A protein surface built from helices and loops poses a mixed chemical problem: a binder has to cover exposed nonpolar side chains while leaving nearby charges and backbone groups with partners or with water. Here the surface belongs to a phage-like protein from Enterobacterales, and the binder is a nanobody (VHH). Every structure and binding outcome described here is computed, not measured.

Target sequence: MAATAINFKHKPFDPTKKHIRINEVREMVWRSTSWIYAEMKKGNFPASVKISPCLCVWRTEDVENYLIETAKRIGSGVVEGASK

Starting nanobody: QVQLQESGGGLVQAGGSLRLSCAASERLERLIMDGWYRQAPGKEREFVATITNRGTTAYADSVKGRFTISRDNAKNTVYLQMNSLKPEDTAVYYCAALVSDGDSFYDYWGQGTQVTVSS

Co-folded model of the target and the binder:
């Protein structure tokens, strides 16, 4: 299924990639921690990578690509939840 | 409320260059990203370029290698450098910004600036 192959699923850790923790993710998307995890559960936000039992990180490129796809959506229509 | 004001449009011959500016009326720290979009007569508005709040850029395939987006946070201004312009780049160019209040995303749009590329 194409949507599954696109990847909001958990990815293996790749130490050659830049990673960020939840606080930096929050700063990039300006959303609460609970929002981020809720959207991950729905498959609407990039999945984290667990590098130890107590440490999850996100690939920086995945979060940036999420924002870029959001920008493309407003170019083709209304962004979800947009209002004045 | 965020106001965006585009400038720098005009008439240029094919192969020429223009630089568009988009000045924001509020602090850029409230912006998740800025972007440029364009609409030719009788066509749907299309994505041209965006820059995220961390400076990552992305471009539509039709403009890659010719257009460069950049941001100057001190001036609250986003720029679109357009080189090697083609007649098919003729359109009204709009600046847009995306902000969040923690619950919702909001998009704000400028009024547009005309770019006309003559052959």
């Amino acid at each position: 299924m194409a949507a599954t192959a696109i990847n909001f699923k958990h990815k293996p850790f790749d130490p050659t990639k830049k990673h960020i923790r939840i606080n930096e993710v929050r700063e990039m998307v300006w959303r609460s921690t609970s929002w981020i995890y809720a959207e991950m559960k729905k498959g609407n936000f990039p999945a984290s990578v667990k590098i130890s039992p107590c440490l999850c990180v996100w690939r920086t490129e995945d979060v940036e690509n999420y924002l870029i796809e959001t920008a493309k959506r407003i170019g083709s229509g209304v962004v979800e939840g947009a209002s004045k | 409320q965020v106001q965006l004001q585009e400038s720098g449009g005009g008439l240029v011959q094919a192969g020429g260059s223009l630089r568009l500016s988009c000045a924001a009326s509020e602090r850029l720290e409230r912006l998740i990203m800025d972007g440029w979009y364009r609409q030719a007569p009788g066509k749907e508005r299309e994505f041209v370029a965006t820059i995220t709040n961390r400076g990552t850029t992305a471009y539509a395939d039709s403009v890659k290698g010719r257009f460069t987006i950049s941001r100057d946070n001190a001036k609250n201004t986003v720029y679109l450098q357009m080189n090697s312009l083609k007649p098919e780049d003729t359109a009204v160019y709009y600046c847009a910004a995306l902000v969040s209040d923690g619950d919702s995303f909001y998009d704000y749009w400028g009024q547009g600036t005309q770019v006309t590329v003559s052959s």

Numbering runs sequentially along each chain and follows no antibody scheme. Each trial makes one change to the parent, the best design up to that point.

## Trial 1: Ser104 to Tyr

Changing Ser104 to Tyr in CDR3 leaves predicted binding about the same. The serine only grazes target Arg31 and Gly81, whereas the tyrosine rests against target Lys84, and binder Ile32 gains contact with target Trp30. These additions bring no evident benefit, so the parent stays.

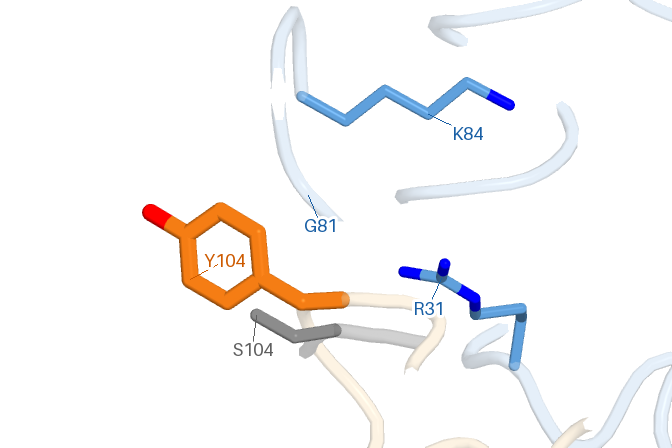
Ser104 to Tyr near target Arg31, Gly81 and Lys84, with the old side chain gray, the new one orange and target residues blue. In every panel, a dashed line is a polar contact in that particular model; only those that persist from model to model count as bonds in the text.

## Trial 2: Met33 to Ile

Met33 to Ile, in CDR1, is expected neither to help nor to hurt. Methionine lies against Leu67, Thr70 and Ala71 on a target helix, and isoleucine keeps Leu67 and Ala71. Another nonpolar side chain of similar volume apparently serves about as well, and Met33 remains.

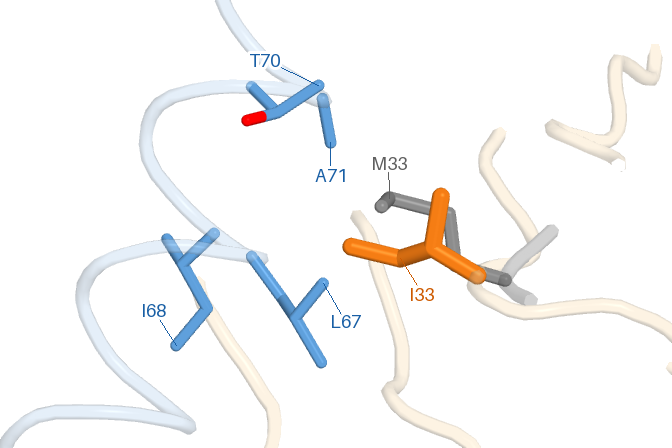
Met33 to Ile beside target Leu67, Ile68, Thr70 and Ala71.

## Trial 3: Phe105 to Trp

With Phe105 changed to Trp in CDR3, the nanobody is more likely to bind, by the model. Phenylalanine contacts only target Arg31. Tryptophan keeps that contact, reaches target Val29, Tyr66 and Thr70, and hydrogen-bonds to the Val29 backbone. Its larger ring system and its NH donor probably both contribute, outweighing a lost hydrogen bond from binder Asn53 to the target Met28 backbone. Trp105 is carried forward.

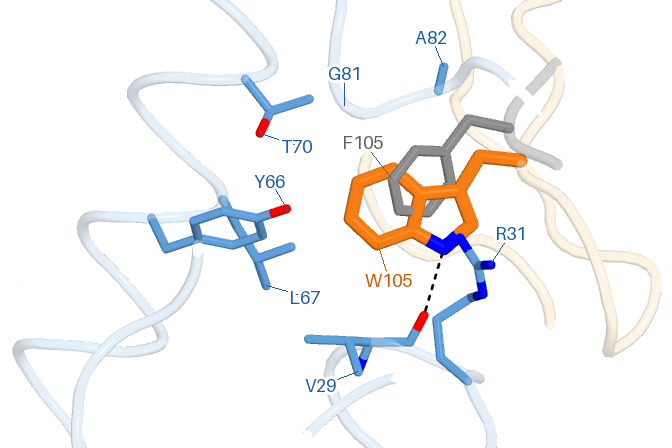
Phe105 to Trp among target residues including Val29, Arg31, Tyr66 and Thr70.

## Trial 4: Asp103 to Tyr

Asp103 to Tyr, in CDR3, makes no appreciable difference to predicted binding. Both residues hydrogen-bond to target Arg31 through their own backbone, which may be why the side chain matters little. The parent keeps Asp103.

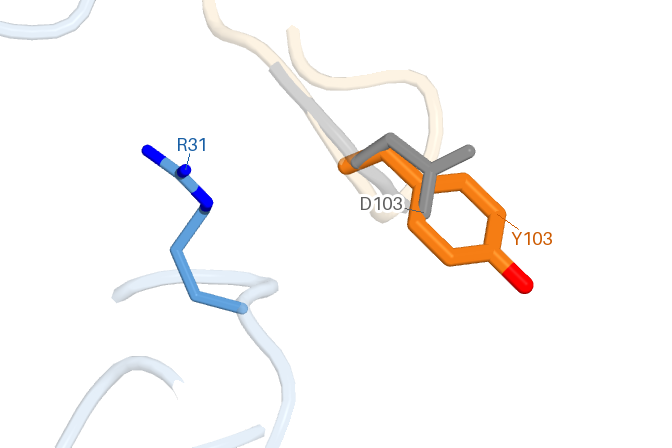
Asp103 to Tyr next to target Arg31.

## Trial 5: Met33 to Phe

Changing Met33 to Phe in CDR1 is expected to help. In this parent the methionine touches target Leu67 and Ala71, and the phenyl ring extends that coverage to Thr70 and Ile74. Binder Leu98 gives up target Ile74, and binder Trp105 gives up target Thr70. A broad, rigid ring plausibly covers this largely nonpolar helix face better than the earlier arrangement does. Phe33 joins Trp105 in the parent.

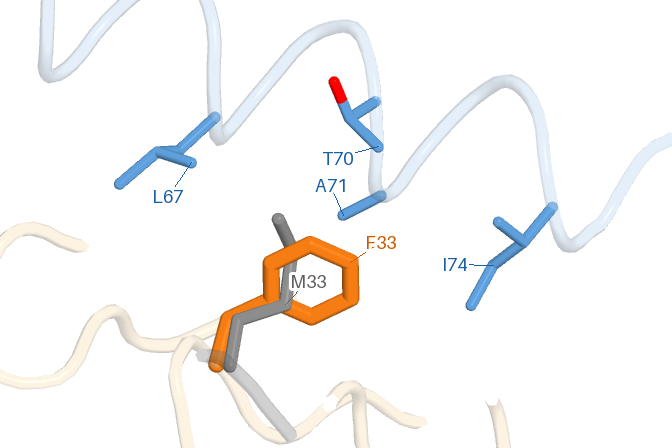
Met33 to Phe with target Leu67, Thr70, Ala71 and Ile74.

## Trial 6: Ile32 to Asp

Ile32 to Asp, in CDR1, makes the design far less likely to bind, by the model. Isoleucine sits against target Trp30 and Leu67. The aspartate variant cannot be placed reliably on the target, so its contacts are unknown. A likely cause is the cost of stripping water from a carboxylate between nonpolar side chains. Ile32 is retained.

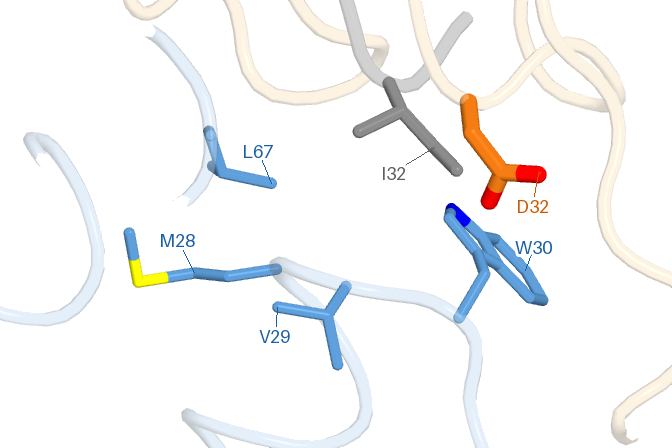
Ile32 to Asp with target Met28, Val29, Trp30 and Leu67.

## Trial 7: Ser104 to Glu

The model finds binding about equally likely after Ser104 to Glu in CDR3. Like serine, glutamate merely brushes target Arg31, and no salt bridge forms despite the opposite charges. The parent is unchanged.

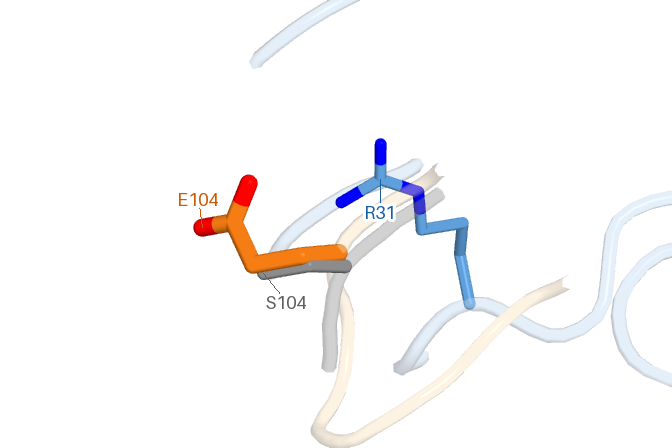
Ser104 to Glu near target Arg31.

## Trial 8: Trp105 to Ile

Trp105 to Ile, in CDR3, is expected to hurt greatly. The parent's tryptophan hydrogen-bonds to the target Val29 backbone and lies against target Arg31, Trp35 and Tyr66, while isoleucine holds only Arg31. Some CDR2 contacts also shift. The branched side chain seems too small for this site and has no donor for the hydrogen bond, so Trp105 stays.

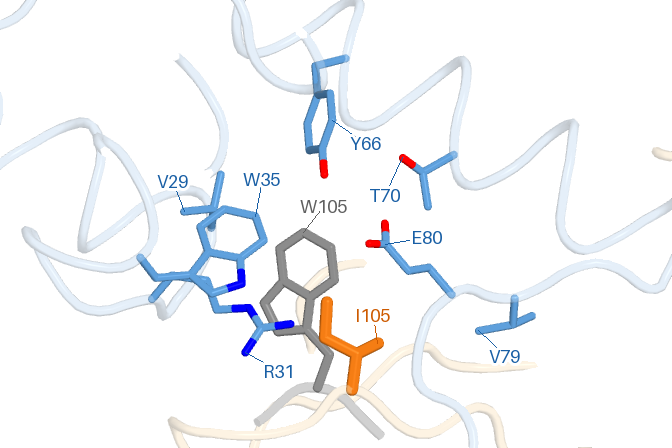
Trp105 to Ile among target residues including Val29, Arg31, Trp35 and Tyr66.

## Trial 9: Trp105 to Leu

After Trp105 to Leu at the same CDR3 position, binding is much less likely, by the model. Leucine also keeps only target Arg31, this time with no shifts elsewhere. That points to the loss of tryptophan's own interactions as the cause, more than to the branching of its replacement. The change is dropped.

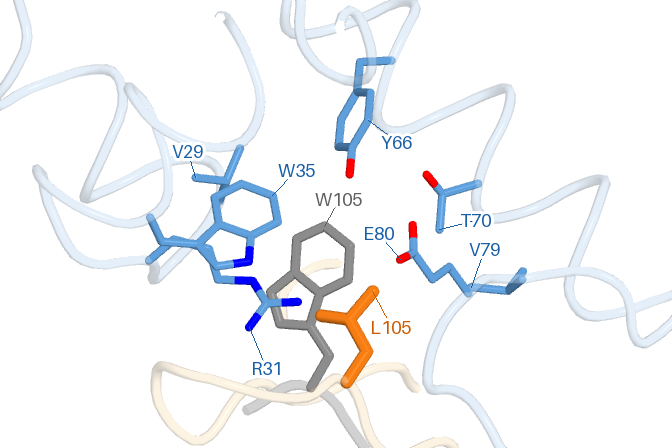
Trp105 to Leu among target residues including Val29, Arg31, Trp35 and Tyr66.

## Trial 10: Gly102 to Glu

Gly102 to Glu, in CDR3, is predicted to be neutral. Glycine skims target Trp30, and glutamate finds no lasting partner. Elsewhere, binder Arg30 meets target Trp30, binder Ile32 meets target Val29, and binder Asn53 hydrogen-bonds to the target Glu27 backbone. The contacts do not explain why these gains yield nothing. Gly102 remains.

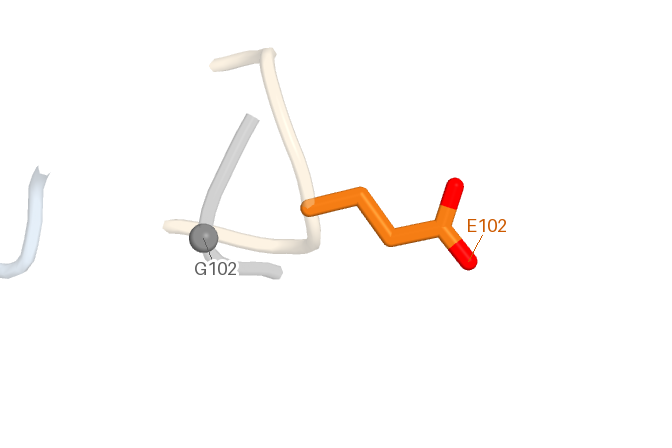
Gly102 to Glu, with the old binder laid onto the new pose and no target residue close enough to draw.

## Trial 11: Ala58 to Gly

Changing Ala58 to Gly in CDR2 leaves the design about as likely to bind, by the model. Alanine's methyl group rests on target Ile68, which glycine hardly reaches. This small contact appears dispensable, but removing it offers no advantage, and the parent stands.

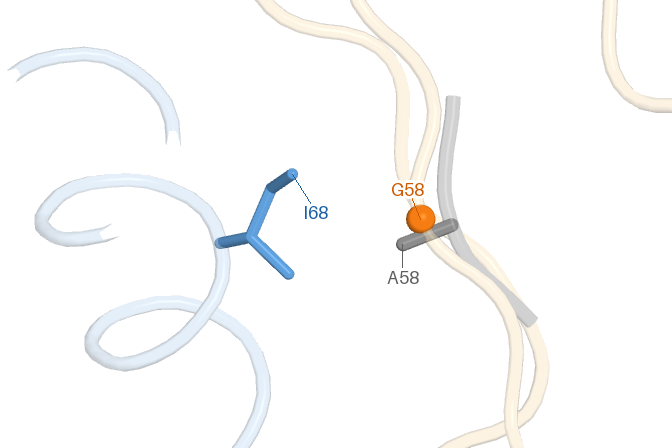
Ala58 to Gly beside target Ile68.

## Trial 12: Asp103 to Tyr

Asp103 to Tyr in CDR3, now on a parent carrying Phe33, again has no clear effect on predicted binding. The backbone hydrogen bond to target Arg31 persists, supporting the view that this position works through its main chain. Asp103 is kept.

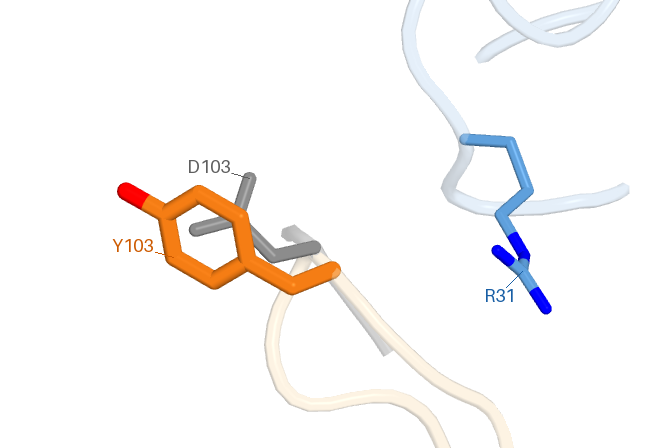
Asp103 to Tyr with target Arg31.

## Trial 13: Phe33 to Ser

Phe33 to Ser, in CDR1, is expected to hurt. The ring spans target Leu67, Thr70, Ala71 and Ile74, whereas serine makes only glancing contact with Ala71. New interactions appear elsewhere, including a salt bridge from binder Arg54 to target Glu27, but they apparently cannot replace the lost nonpolar coverage. The parent keeps Phe33.

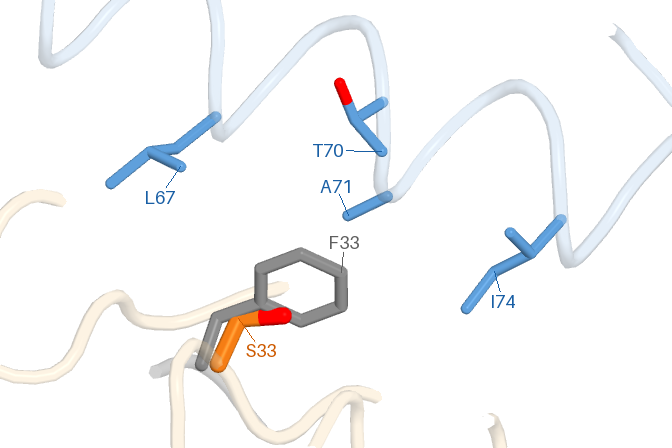
Phe33 to Ser facing target Leu67, Thr70, Ala71 and Ile74.

## Trial 14: Thr50 to Ser

With Thr50 changed to Ser in CDR2, the nanobody is less likely to bind, by the model. Threonine contacts target Ile68 and Ala71, while serine is left with a marginal touch on Ala71. Both carry a hydroxyl, so the missing methyl group is the probable cause. A new contact between binder Thr52 and target Leu67 does not compensate, and Thr50 stays.

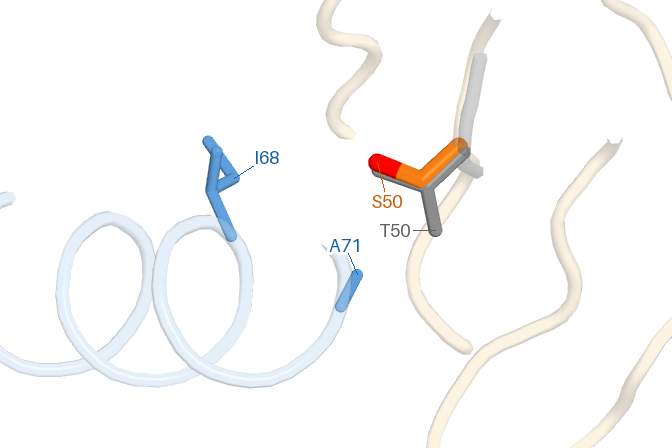
Thr50 to Ser beside target Ile68 and Ala71.

## Trial 15: Phe33 to Asn

Phe33 to Asn, in CDR1, is expected to hurt severely. Asparagine still touches target Leu67 and Ala71 and adds a hydrogen bond to the Leu67 backbone, but it loses Thr70 and Ile74. Pressing a polar amide against this nonpolar patch may cost more than the bond returns, which could also explain why the smaller serine does less harm. Phe33 is retained.

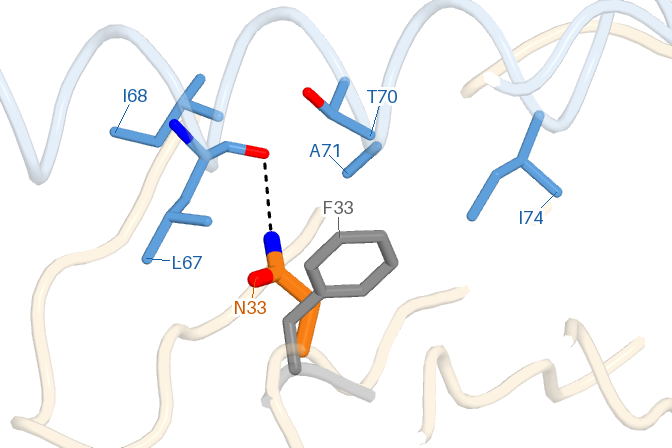
Phe33 to Asn with target Leu67, Ile68, Thr70, Ala71 and Ile74.

## Trial 16: Thr52 to Leu

Thr52 to Leu, in CDR2, makes binding more likely, by the model. Threonine touches target Glu64 and hydrogen-bonds to it. Leucine forfeits that bond but lies across target Glu64, Leu67 and Ile68, while binder Thr56 supplies the glutamate with a polar partner.

Other contacts move as well. Binder Arg30 meets target Trp30, the backbone of binder Leu31 hydrogen-bonds to that same residue, binder Ile32 shifts from target Trp30 to Val29, and binder Thr50 loses target Ile68. The gain plausibly comes from wider nonpolar contact with the helix, perhaps aided by the CDR1 adjustment. Leu52 is carried forward.

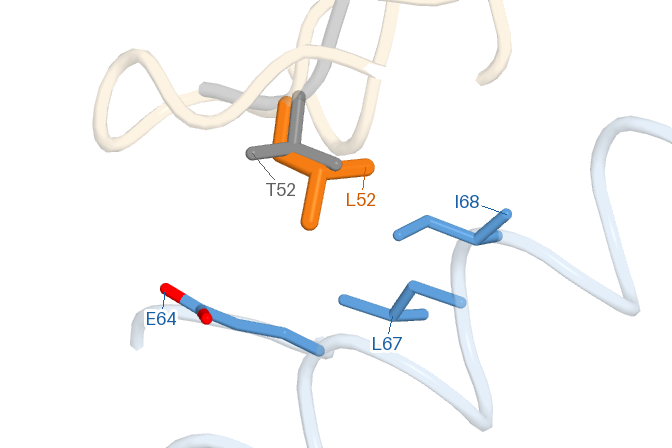
Thr52 to Leu beside target Glu64, Leu67 and Ile68.

## Trial 17: Asp107 to Ala

Predicted binding holds roughly steady with Asp107 to Ala in CDR3. Aspartate forms a salt bridge with target Lys84, while alanine has no persistent contact, and binder Trp105 regains target Thr70. Lys84 ends the target chain and may be mobile and well hydrated, which would make the bridge worth little. Asp107 remains.

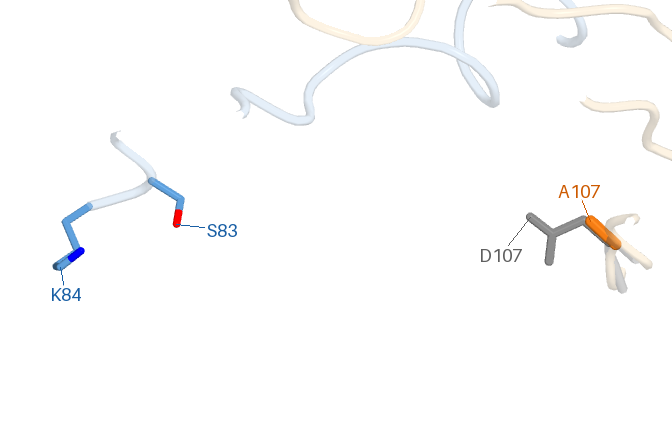
Asp107 to Ala near target Ser83 and Lys84.

## The best design and what the target favors

The best design combines Phe105 to Trp, Met33 to Phe and Thr52 to Leu. By the model, it is far more likely to bind than the starting nanobody, and its interface is predicted with confidence.

Final nanobody: QVQLQESGGGLVQAGGSLRLSCAASERLERLIFDGWYRQAPGKEREFVATILNRGTTAYADSVKGRFTISRDNAKNTVYLQMNSLKPEDTAVYYCAALVSDGDSWYDYWGQGTQVTVSS

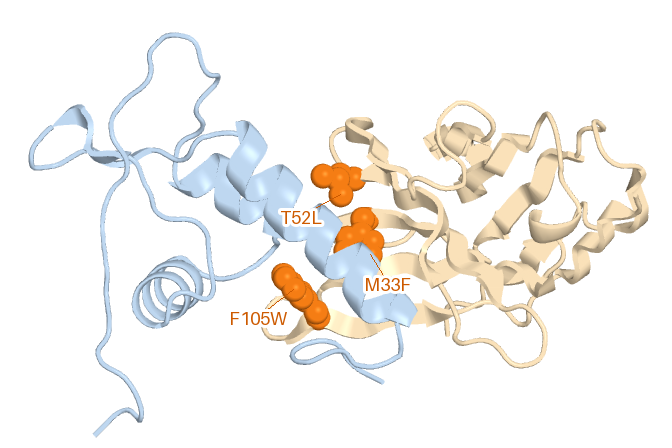
The whole final complex, with the target pale blue, the binder pale orange and the side chains that differ from the start as orange spheres.

The predictions favor nonpolar coverage of the target helix from Leu67 to Ile74. On the binder, this means an aromatic ring at position 33, leucine at 52, threonine over serine at 50, and a nonpolar side chain at 32, which links that helix to target Val29 or Trp30. At binder position 105 they favor tryptophan, the only residue tried there that both hydrogen-bonds to the target Val29 backbone and reaches target Tyr66. Binder framework residues Tyr37, Phe47 and Trp109 also line the helix, although no trial tests them.

The changes to avoid, by the model, are a negative charge at binder position 32, a small or polar residue at 33, loss of the methyl group at 50 and an aliphatic residue at 105. Binder positions 58, 102, 103, 104 and 107 tolerate the changes tried without benefiting. An added hydrogen bond or salt bridge is no assurance of better predicted binding here, and the favored side chains are those that cover more of the target's nonpolar surface.